# An antibody Fv against Paenibacillus DinB

The binder covered a largely helical surface of the putative damage-inducible protein DinB from Paenibacillus, together with the target's C-terminal tail. All complexes described here were computed models, and all outcomes were predictions drawn from them rather than measurements.

Target sequence: MNHIIRIFDHMYWANTKIVHSLQAIEGDIEKLLRLFAHVLSAEKVWLTRINGKDASMISIWPDDFSLEECENIVQENNAGFMHYFKQHTDADLLNVISYRNSKGEGFNTTVYDILTQVSLHGSYHRGQLAALLRKEGIEPINTDYITFVRQLDDVGTNE

Starting Fv: VH: EVQLVESGGGLVQPGRSLRLSCAASGFDFIVYYMHWVRQVPGKGLEWVSGINPLSTSTGYVKSVKGRFTISRDNAKNSLYLQMNSLRAEDTALYYCVKQVFAMEVGNPLDSWGQGTLVTVSS VL: DIQMTQSPSTLSASVGDRVTITCRASQSVDDELAWYQQKPGKAPKFLIYKASNLARGTPSRFSGSGDGTEFSLTISSLQPDDFATYYCLESYSPPYTFGQGTKVEIK

In silico complex, binder last:
């Protein structure tokens, strides 16, 4: 559990950095925002599924999210995953979630693999955002996991 | 090194307004929950207000709700407290405070500024 | 809102004494309890997080225990540097609540 929680702390840190980067851009951010909204919507779909609820009404490629809506969803998704971690144990990571894709095909996936997918999927698309920013001459903020680890608070033990 | 430097305190009459500022440095300000905590001289500590990294959620102690507004400017690494309709009971030393980031550590308030004194008196 | 009741309000002790300070919450705060030390004219110093974990720089004579509604801070052998006021803080849900403080004085 602690390793997964660390990974999701990175996800929250990384998504917050993306919002800050998008806030600083003058001009049209529609393509960047659509990609970022996909990251956040995918997080919400998986969070809904691991909570045993139907995610079929959630658009995974919303076209009209504002940056303000993305800001709210970053906070809501993080709160939802942190709440999930507070309510569950390591044994619960082995629970199998049954769901259907958009084509109606059924799948059975452990919570562990779902949480891993959420993290990897986010990092994949943040890489795409970085590439789009560089193509337009904008230096992207670094969202690598190791950069996050180097910046973590050292609050623990004096031993 | 984490540094939090408060300013904007002073002597004001009841019913007036003040705006407190906190300049932050030595850490990645934009990802941290930030808080104001106050202390009447010679008395205990009272949490006043908190704000999340993206300003989508704020909280207030009951006695200041509707009168105080917490805000932040992530581009300037700055935290603010707008204090309206001040009362004598708001007289206190006001601390700017950083919350720990990692869930495994919880939500303690780990780094504190030196405080800025607000005195509300006729 | 969560109420935090800290006891005693004042504690007189000698160097070398074992002292214990308690905090009680009006409802469960899980392990989201921290302890702070404050000396006159100074900002509070962060001592303990998650009820029992020593913050960086906290001497090993300090220990914390508890979960849910009842928590304690213990100093195993009081030193001259430990005469101060101690506060607990619950950070389970806003509004966050400090205990009213315990002043540890020389006897």
């Amino acid at each position: 559990m602690n390793h997964i929680i660390r990974i999701f702390d990175h996800m929250y840190w990384a998504n917050t950095k993306i919002v800050h980067s998008l806030q600083a851009i003058e001009g049209d951010i529609e393509k960047l925002l659509r990609l970022f909204a996909h990251v956040l919507s995918a997080e919400k779909v998986w969070l809904t599924r691991i909570n045993g609820k139907d995610a079929s009404m959630i658009s995974i490629w919303p076209d009209d999210f504002s940056l303000e809506e993305c800001e709210n969803i970053v906070q809501e998704n993080n709160a939802g995953f942190m709440h999930y971690f507070k309510q569950h144990t390591d044994a619960d990571l082995l629970n199998v979630i049954s769901y259907r894709n958009s084509k109606g095909e059924g799948f059975n996936t452990t919570v562990y693999d779902i949480l891993t997918q959420v993290s990897l999927h986010g990092s994949y698309h943040r890489g795409q955002l970085a590439a789009l920013l560089r193509k337009e001459g904008i230096e992207p903020i670094n969202t690598d996991y190791i950069t996050f680890v180097r910046q973590l608070d050292d609050v623990g033990t004096n031993e | 090194e984490v540094q939090l430097v408060e300013s904007g305190g002073g002597l004001v009459q009841p019913g007036r307004s003040l705006r407190l500022s906190c300049a932050a440095s030595g850490f990645d300000f934009i990802v941290y929950y930030m808080h104001w905590v106050r202390q009447v001289p010679g008395k205990g500590l009272e949490w006043v207000s908190g704000i999340n990294p993206l300003s989508t959620s704020t909280g207030y102690v009951k006695s200041v709700k509707g009168r105080f507004t917490i805000s932040r400017d992530n581009a300037k690494n700055s935290l603010y407290l707008q204090m309206n309709s001040l009362r004598a009971e708001d007289t206190a030393l006001y601390y700017c405070v950083k919350q720990v980031f990692a869930m495994e550590v919880g939500n303690p308030l780990d780094s504190w500024g030196q405080g800025t004194l607000v005195t509300v008196s006729s | 809102d969560i109420q935090m009741t800290q006891s005693p309000s004042t504690l007189s002790a000698s160097v070398g004494d074992r002292v214990t300070i308690t905090c009680r919450a009006s409802q469960s705060v899980d392990d989201e309890l921290a302890w702070y030390q404050q000396k006159p004219g100074k900002a509070p110093k962060f001592l303990i997080y998650k009820a029992s974990n020593l913050a960086r720089g906290t001497p090993s004579r300090f220990s914390g225990s508890g979960d849910g509604t009842e928590f304690s801070l213990t100093i195993s052998s009081l030193q001259p540097d430990d005469f101060a006021t101690y506060y607990c803080l619950e950070s389970y849900s806003p509004p966050y609540t400090f205990g009213q403080g315990t002043k540890v004085e020389i006897k």

Numbering runs sequentially along each chain. Binder residues are marked VH or VL, and unmarked residues belong to the target. Each step was made on the running best and compared with it.

## Step 1. VH position 28

With D to W at position 28 of VH, the binder was predicted to be far looser than the starting design, which was kept. This CDR-H1 aspartate had formed a salt bridge with target K17. Tryptophan could not supply that charge, and its bulk may also have interfered, but the variant gave no reliable pose to inspect.

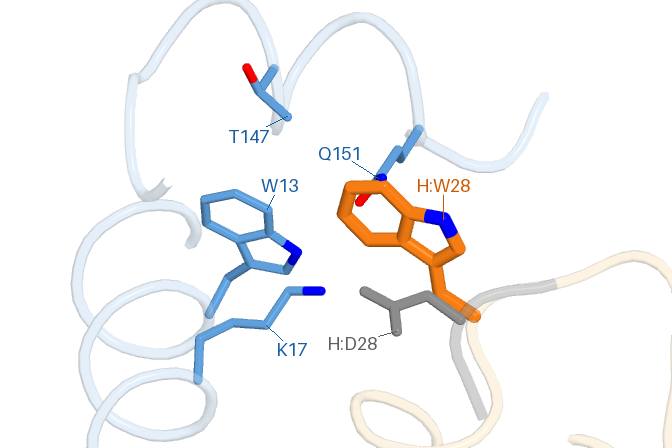
VH D to W at position 28, overlaid on the earlier pose near target W13, K17, T147 and Q151, with the old side chain gray, the new one orange and target residues blue. The close-ups each come from a single predicted structure, whose polar contacts are dashed; the text follows the consensus of the predictions, so the two can differ.

## Step 2. VH positions 32 and 52

With Y to V at position 32 and N to D at position 52 of VH, the binder was expected to grip the target better, and it became the running best. In CDR-H1, valine gave up the tyrosine's packing and hydrogen bond with target D153. In CDR-H2, aspartate only grazed Q75, to which asparagine had hydrogen-bonded. Meanwhile, VH A102 and VH E104 in CDR-H3 gained contacts with D9 and R6. The benefit may have come from this resettling, and neither substitution could be credited alone.

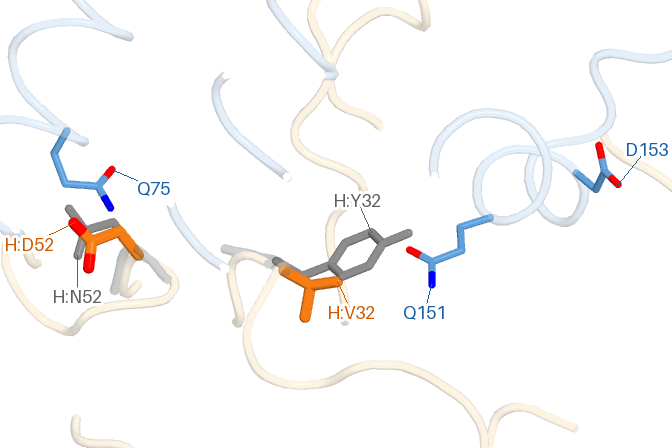
VH Y to V at position 32 and N to D at position 52, with target Q75, Q151 and D153.

## Step 3. VH position 103

With M to F at position 103 of VH, the design likely ranked below the running best as a binder and was set aside. The CDR-H3 methionine had lain against target I5, M82, F85 and K86, with its backbone hydrogen-bonded to D9. Phenylalanine kept all of this except the F85 contact. A rigid ring may have suited this largely nonpolar patch less than a flexible chain.

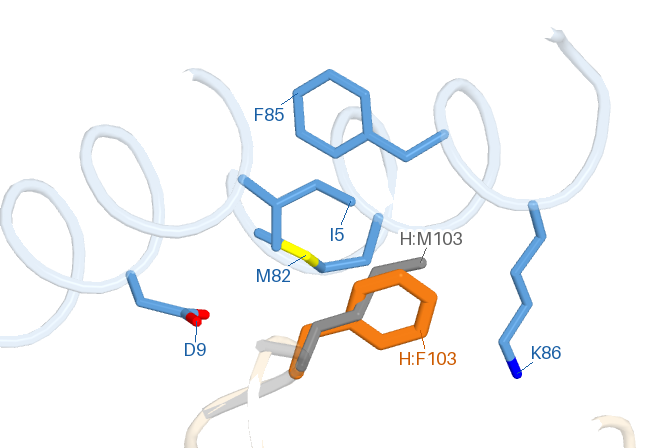
VH M to F at position 103, with target I5, D9, M82, F85 and K86.

## Step 4. VL position 56

The substitution R to V at position 56 of VL gave a predicted looser binder and was not kept. This CDR-L2 arginine had hydrogen-bonded to the backbone of target D153. Valine instead met G156 through packing and a backbone hydrogen bond. A long, positive side chain plausibly complemented the acidic tail better.

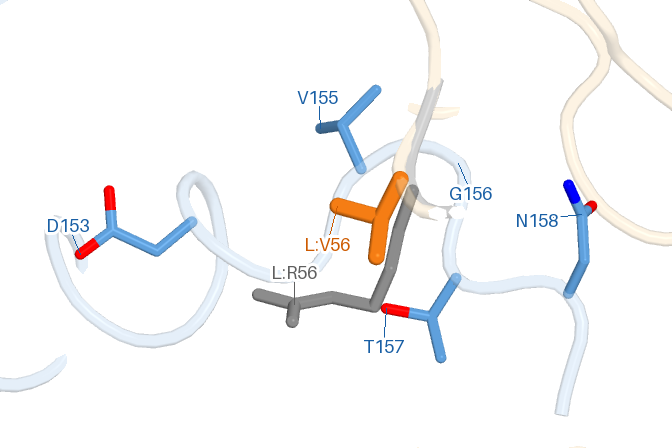
VL R to V at position 56, with target D153 and V155 through N158.

## Step 5. VH positions 52 and 101

With D to I at position 52 and F to E at position 101 of VH, the predicted grip was far worse, and both were discarded. In the running best, the aspartate had only brushed target Q75, and the phenylalanine Y12 and N78. No dependable pose emerged for the variant, so the cost could not be divided between the substitutions.

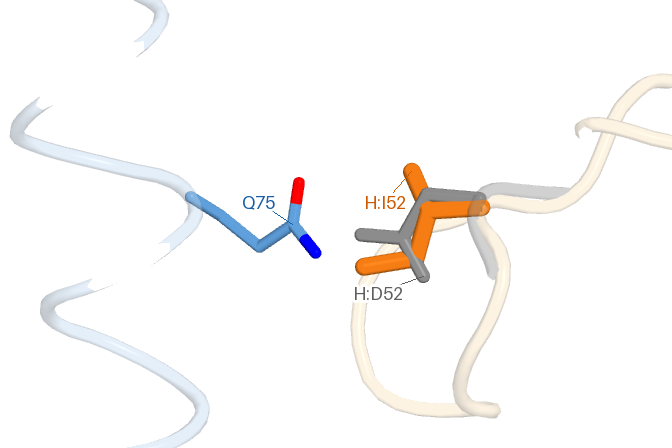
VH D to I at position 52, overlaid on the earlier pose near target Q75.

## Step 6. VH position 30

With I to P at position 30 of VH, the design was predicted to rank far below the running best, which stood. Isoleucine had rested against target H20. Proline did so too and added a backbone hydrogen bond, so the contacts did not explain the decline. Its ring may have constrained CDR-H1 unfavorably.

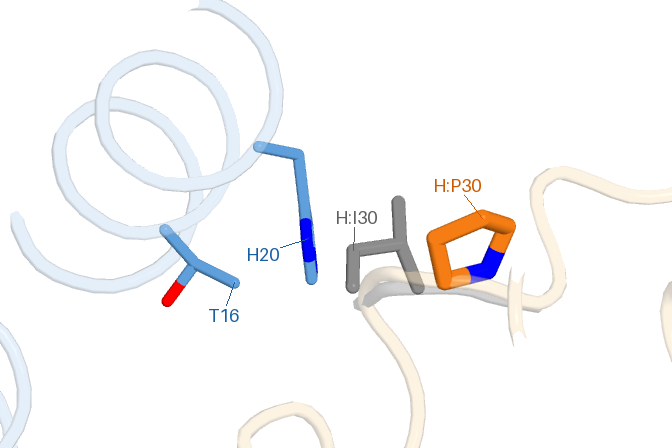
VH I to P at position 30, with target T16 and H20.

## Step 7. VH position 102

The substitution A to F at position 102 of VH likely loosened binding and was dropped. Alanine had touched only target D9, while phenylalanine also reached Y12, W13 and F148. However, VL E32 lost its salt bridge with K86, and VL F46 and VL Y49 lost contact with V155. The larger side chain seemed to gain local packing at the expense of VL.

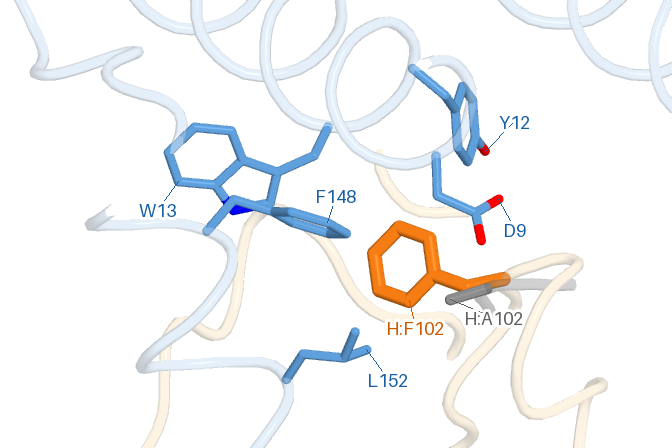
VH A to F at position 102, with target D9, Y12, W13, F148 and L152.

## Step 8. VH position 105

With V to G at position 105 of VH, the binder was expected to grip far worse and was not retained. Valine had scarcely reached target V155, and glycine made no lasting contact. Nearby, VH M103 lost I5 and F85, and VH E104 lost its backbone hydrogen bond to D9. Valine may therefore have helped hold CDR-H3 in shape.

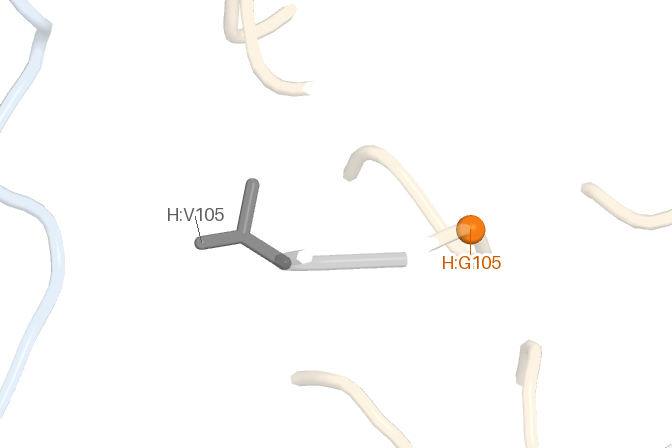
VH V to G at position 105, with the old binder overlaid on the new pose and no target residue near enough to draw.

## Step 9. VH position 103

With M to N at position 103 of VH, the design likely ranked far below the running best, so methionine stayed. Asparagine added a hydrogen bond to target D9 and still touched M82, but no longer reached I5, F85 or K86. The short polar group apparently could not replace methionine's hydrophobic reach.

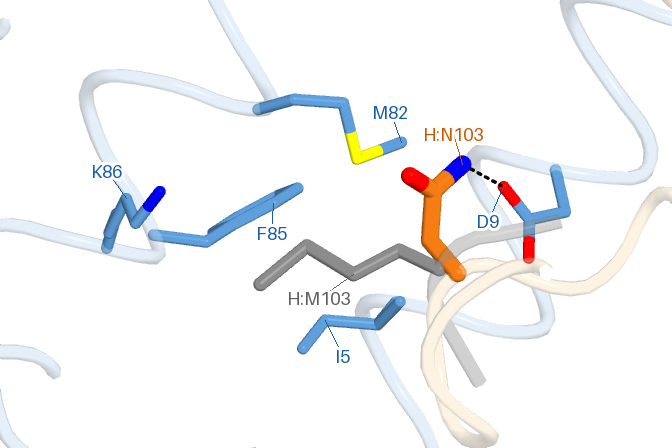
VH M to N at position 103, with target I5, D9, M82, F85 and K86.

## Step 10. VH position 52

The reversion D to N at position 52 of VH gave a far looser binder in the model and was not adopted. Asparagine restored the hydrogen bond to target Q75, while VH T56 lost contact with E71. This isolated aspartate as important alongside VH V32, although the contacts offered little explanation.

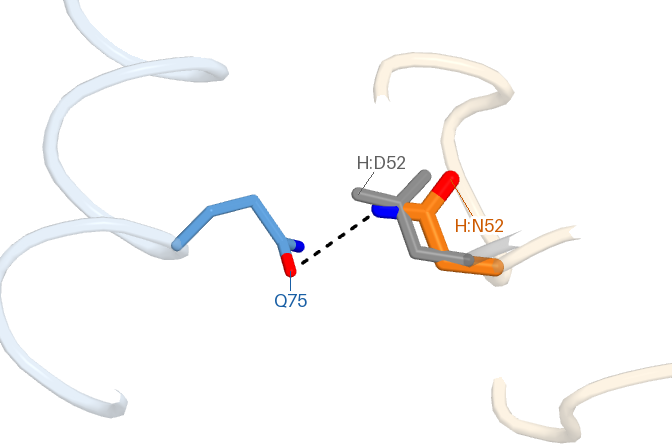
VH D to N at position 52, with target Q75.

## Step 11. VL position 49

With Y to A at position 49 of VL, the computed grip was worse, and tyrosine was retained. This framework ring had lain against target V155 and G156, whereas alanine made no persistent contact. The tail had probably lost a supporting surface.

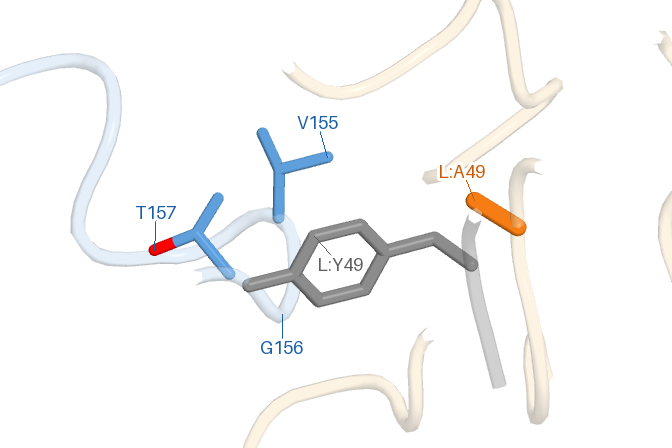
VL Y to A at position 49, with target V155, G156 and T157.

## Step 12. VH position 104

With E to S at position 104 of VH, the design likely ranked above the running best as a binder, and replaced it. Glutamate had formed a salt bridge with target R6 but also sat near the negative D9. Serine hydrogen-bonded to both, kept the backbone bond to D9 and packed against I5 and R6. Relief from charge repulsion plausibly outweighed the lost salt bridge.

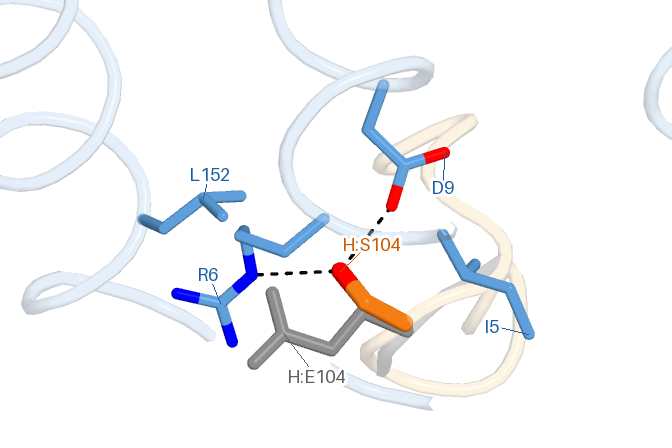
VH E to S at position 104, with target I5, R6, D9 and L152.

## Step 13. VH positions 103 and 110

With M to F at position 103 and D to N at position 110 of VH, predicted binding was on par with the running best, which remained in place. Phenylalanine lost target I5 and F85. Asparagine gave up the aspartate's hydrogen bond to the G156 backbone and merely skimmed D154 and V155. Removing a negative charge near the acidic tail might have offset a cost from phenylalanine, but that substitution was never tested alone.

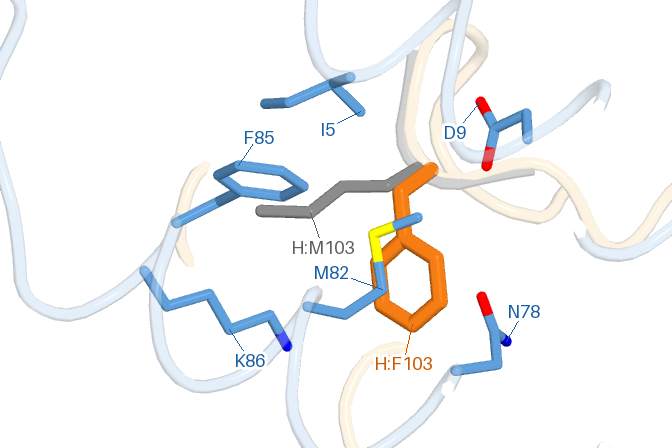
VH M to F at position 103, with target I5, D9, N78, M82, F85 and K86.

## Step 14. VH position 108

With P to L at position 108 of VH, the binder was predicted to grip far worse, and proline was kept. Leucine packed against target V155, which proline had hardly touched. Contacts shifted elsewhere: VH F101 gained D9 and W13, but VH V100 lost V155 and VH A102 lost D9. Proline's rigidity may have organized CDR-H3.

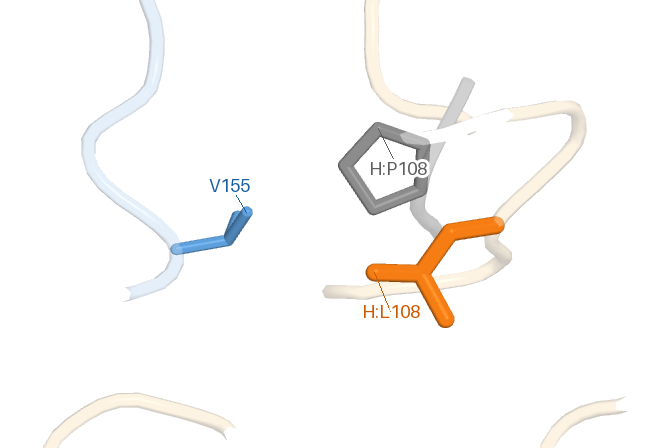
VH P to L at position 108, with target V155.

## Step 15. VH positions 101 and 103

With F to I at position 101 and M to F at position 103 of VH, the design likely ranked below the running best and was set aside. VH I101 packed against target Y12, which VH Y33 no longer did. VH F103 preserved all of methionine's contacts, including F85, so lost contacts at that position could not account for the result.

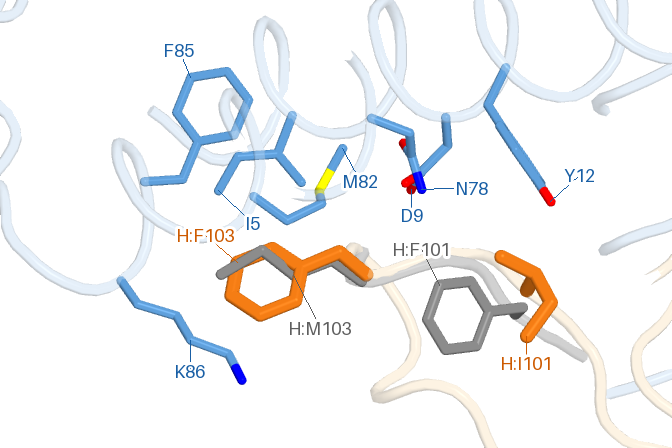
VH F to I at position 101 and M to F at position 103, with target I5, D9, Y12, N78, M82, F85 and K86.

## Step 16. VH position 101

The substitution F to I at position 101 of VH, made alone, left predicted binding on par with the running best and was not carried forward. Isoleucine again gained target Y12 as VH Y33 lost it, an apparently even exchange. This pointed to VH F103 as the liability in step 15.

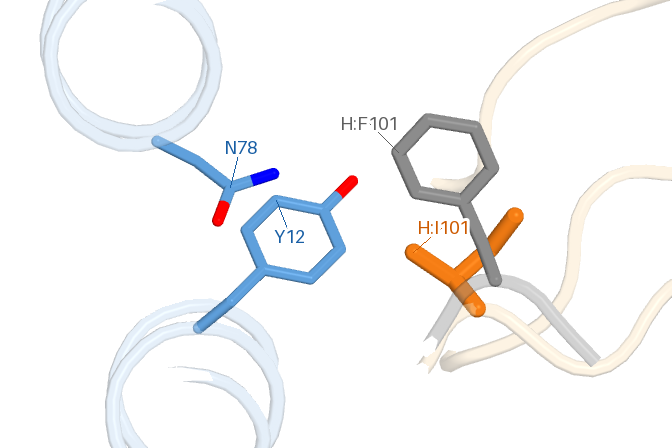
VH F to I at position 101, with target Y12 and N78.

## The final design

The best design came from step 12 and carried three VH substitutions: Y to V at position 32, N to D at position 52 and E to S at position 104. It was predicted to bind far better than the start, with a confidently modeled interface.

Final Fv: VH: EVQLVESGGGLVQPGRSLRLSCAASGFDFIVVYMHWVRQVPGKGLEWVSGIDPLSTSTGYVKSVKGRFTISRDNAKNSLYLQMNSLRAEDTALYYCVKQVFAMSVGNPLDSWGQGTLVTVSS VL: DIQMTQSPSTLSASVGDRVTITCRASQSVDDELAWYQQKPGKAPKFLIYKASNLARGTPSRFSGSGDGTEFSLTISSLQPDDFATYYCLESYSPPYTFGQGTKVEIK

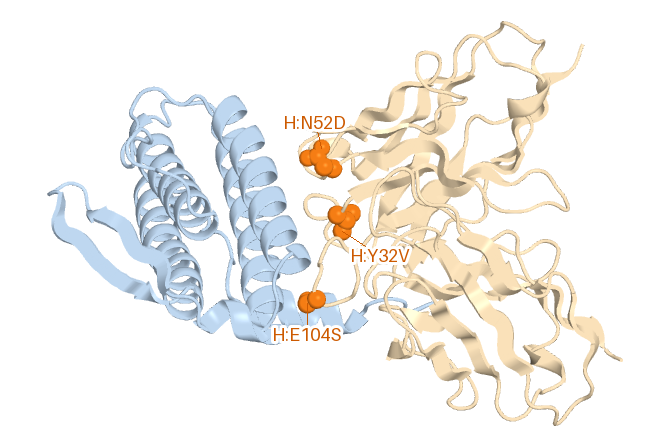
The final complex, with the target pale blue, the binder pale orange and side chains differing from the start as orange spheres.

## What the target favored

At the CDR-H3 tip, the predictions favored flexible, hydrophobic VH M103 against target I5, M82, F85 and K86, small VH A102 beside D9, and neutral, polar VH S104 between R6 and D9. Along the helices, they favored acidic VH D28 opposite K17, aliphatic VH I30 against H20, and VH D52 by Q75, where the final model showed a hydrogen bond. The tail was best met by aromatic VL Y49 at V155 and basic VL R56 at D153 and D154.

VH position 101 tolerated isoleucine, but the predictions weighed against bulk at VH 102, a short polar residue or, in most trials, a ring at VH 103, and proline at VH 30. They also favored preserving VH V105 and VH P108, which made little direct contact but probably shaped the loop. Extra contacts repeatedly failed to improve predicted binding, particularly when others were lost elsewhere.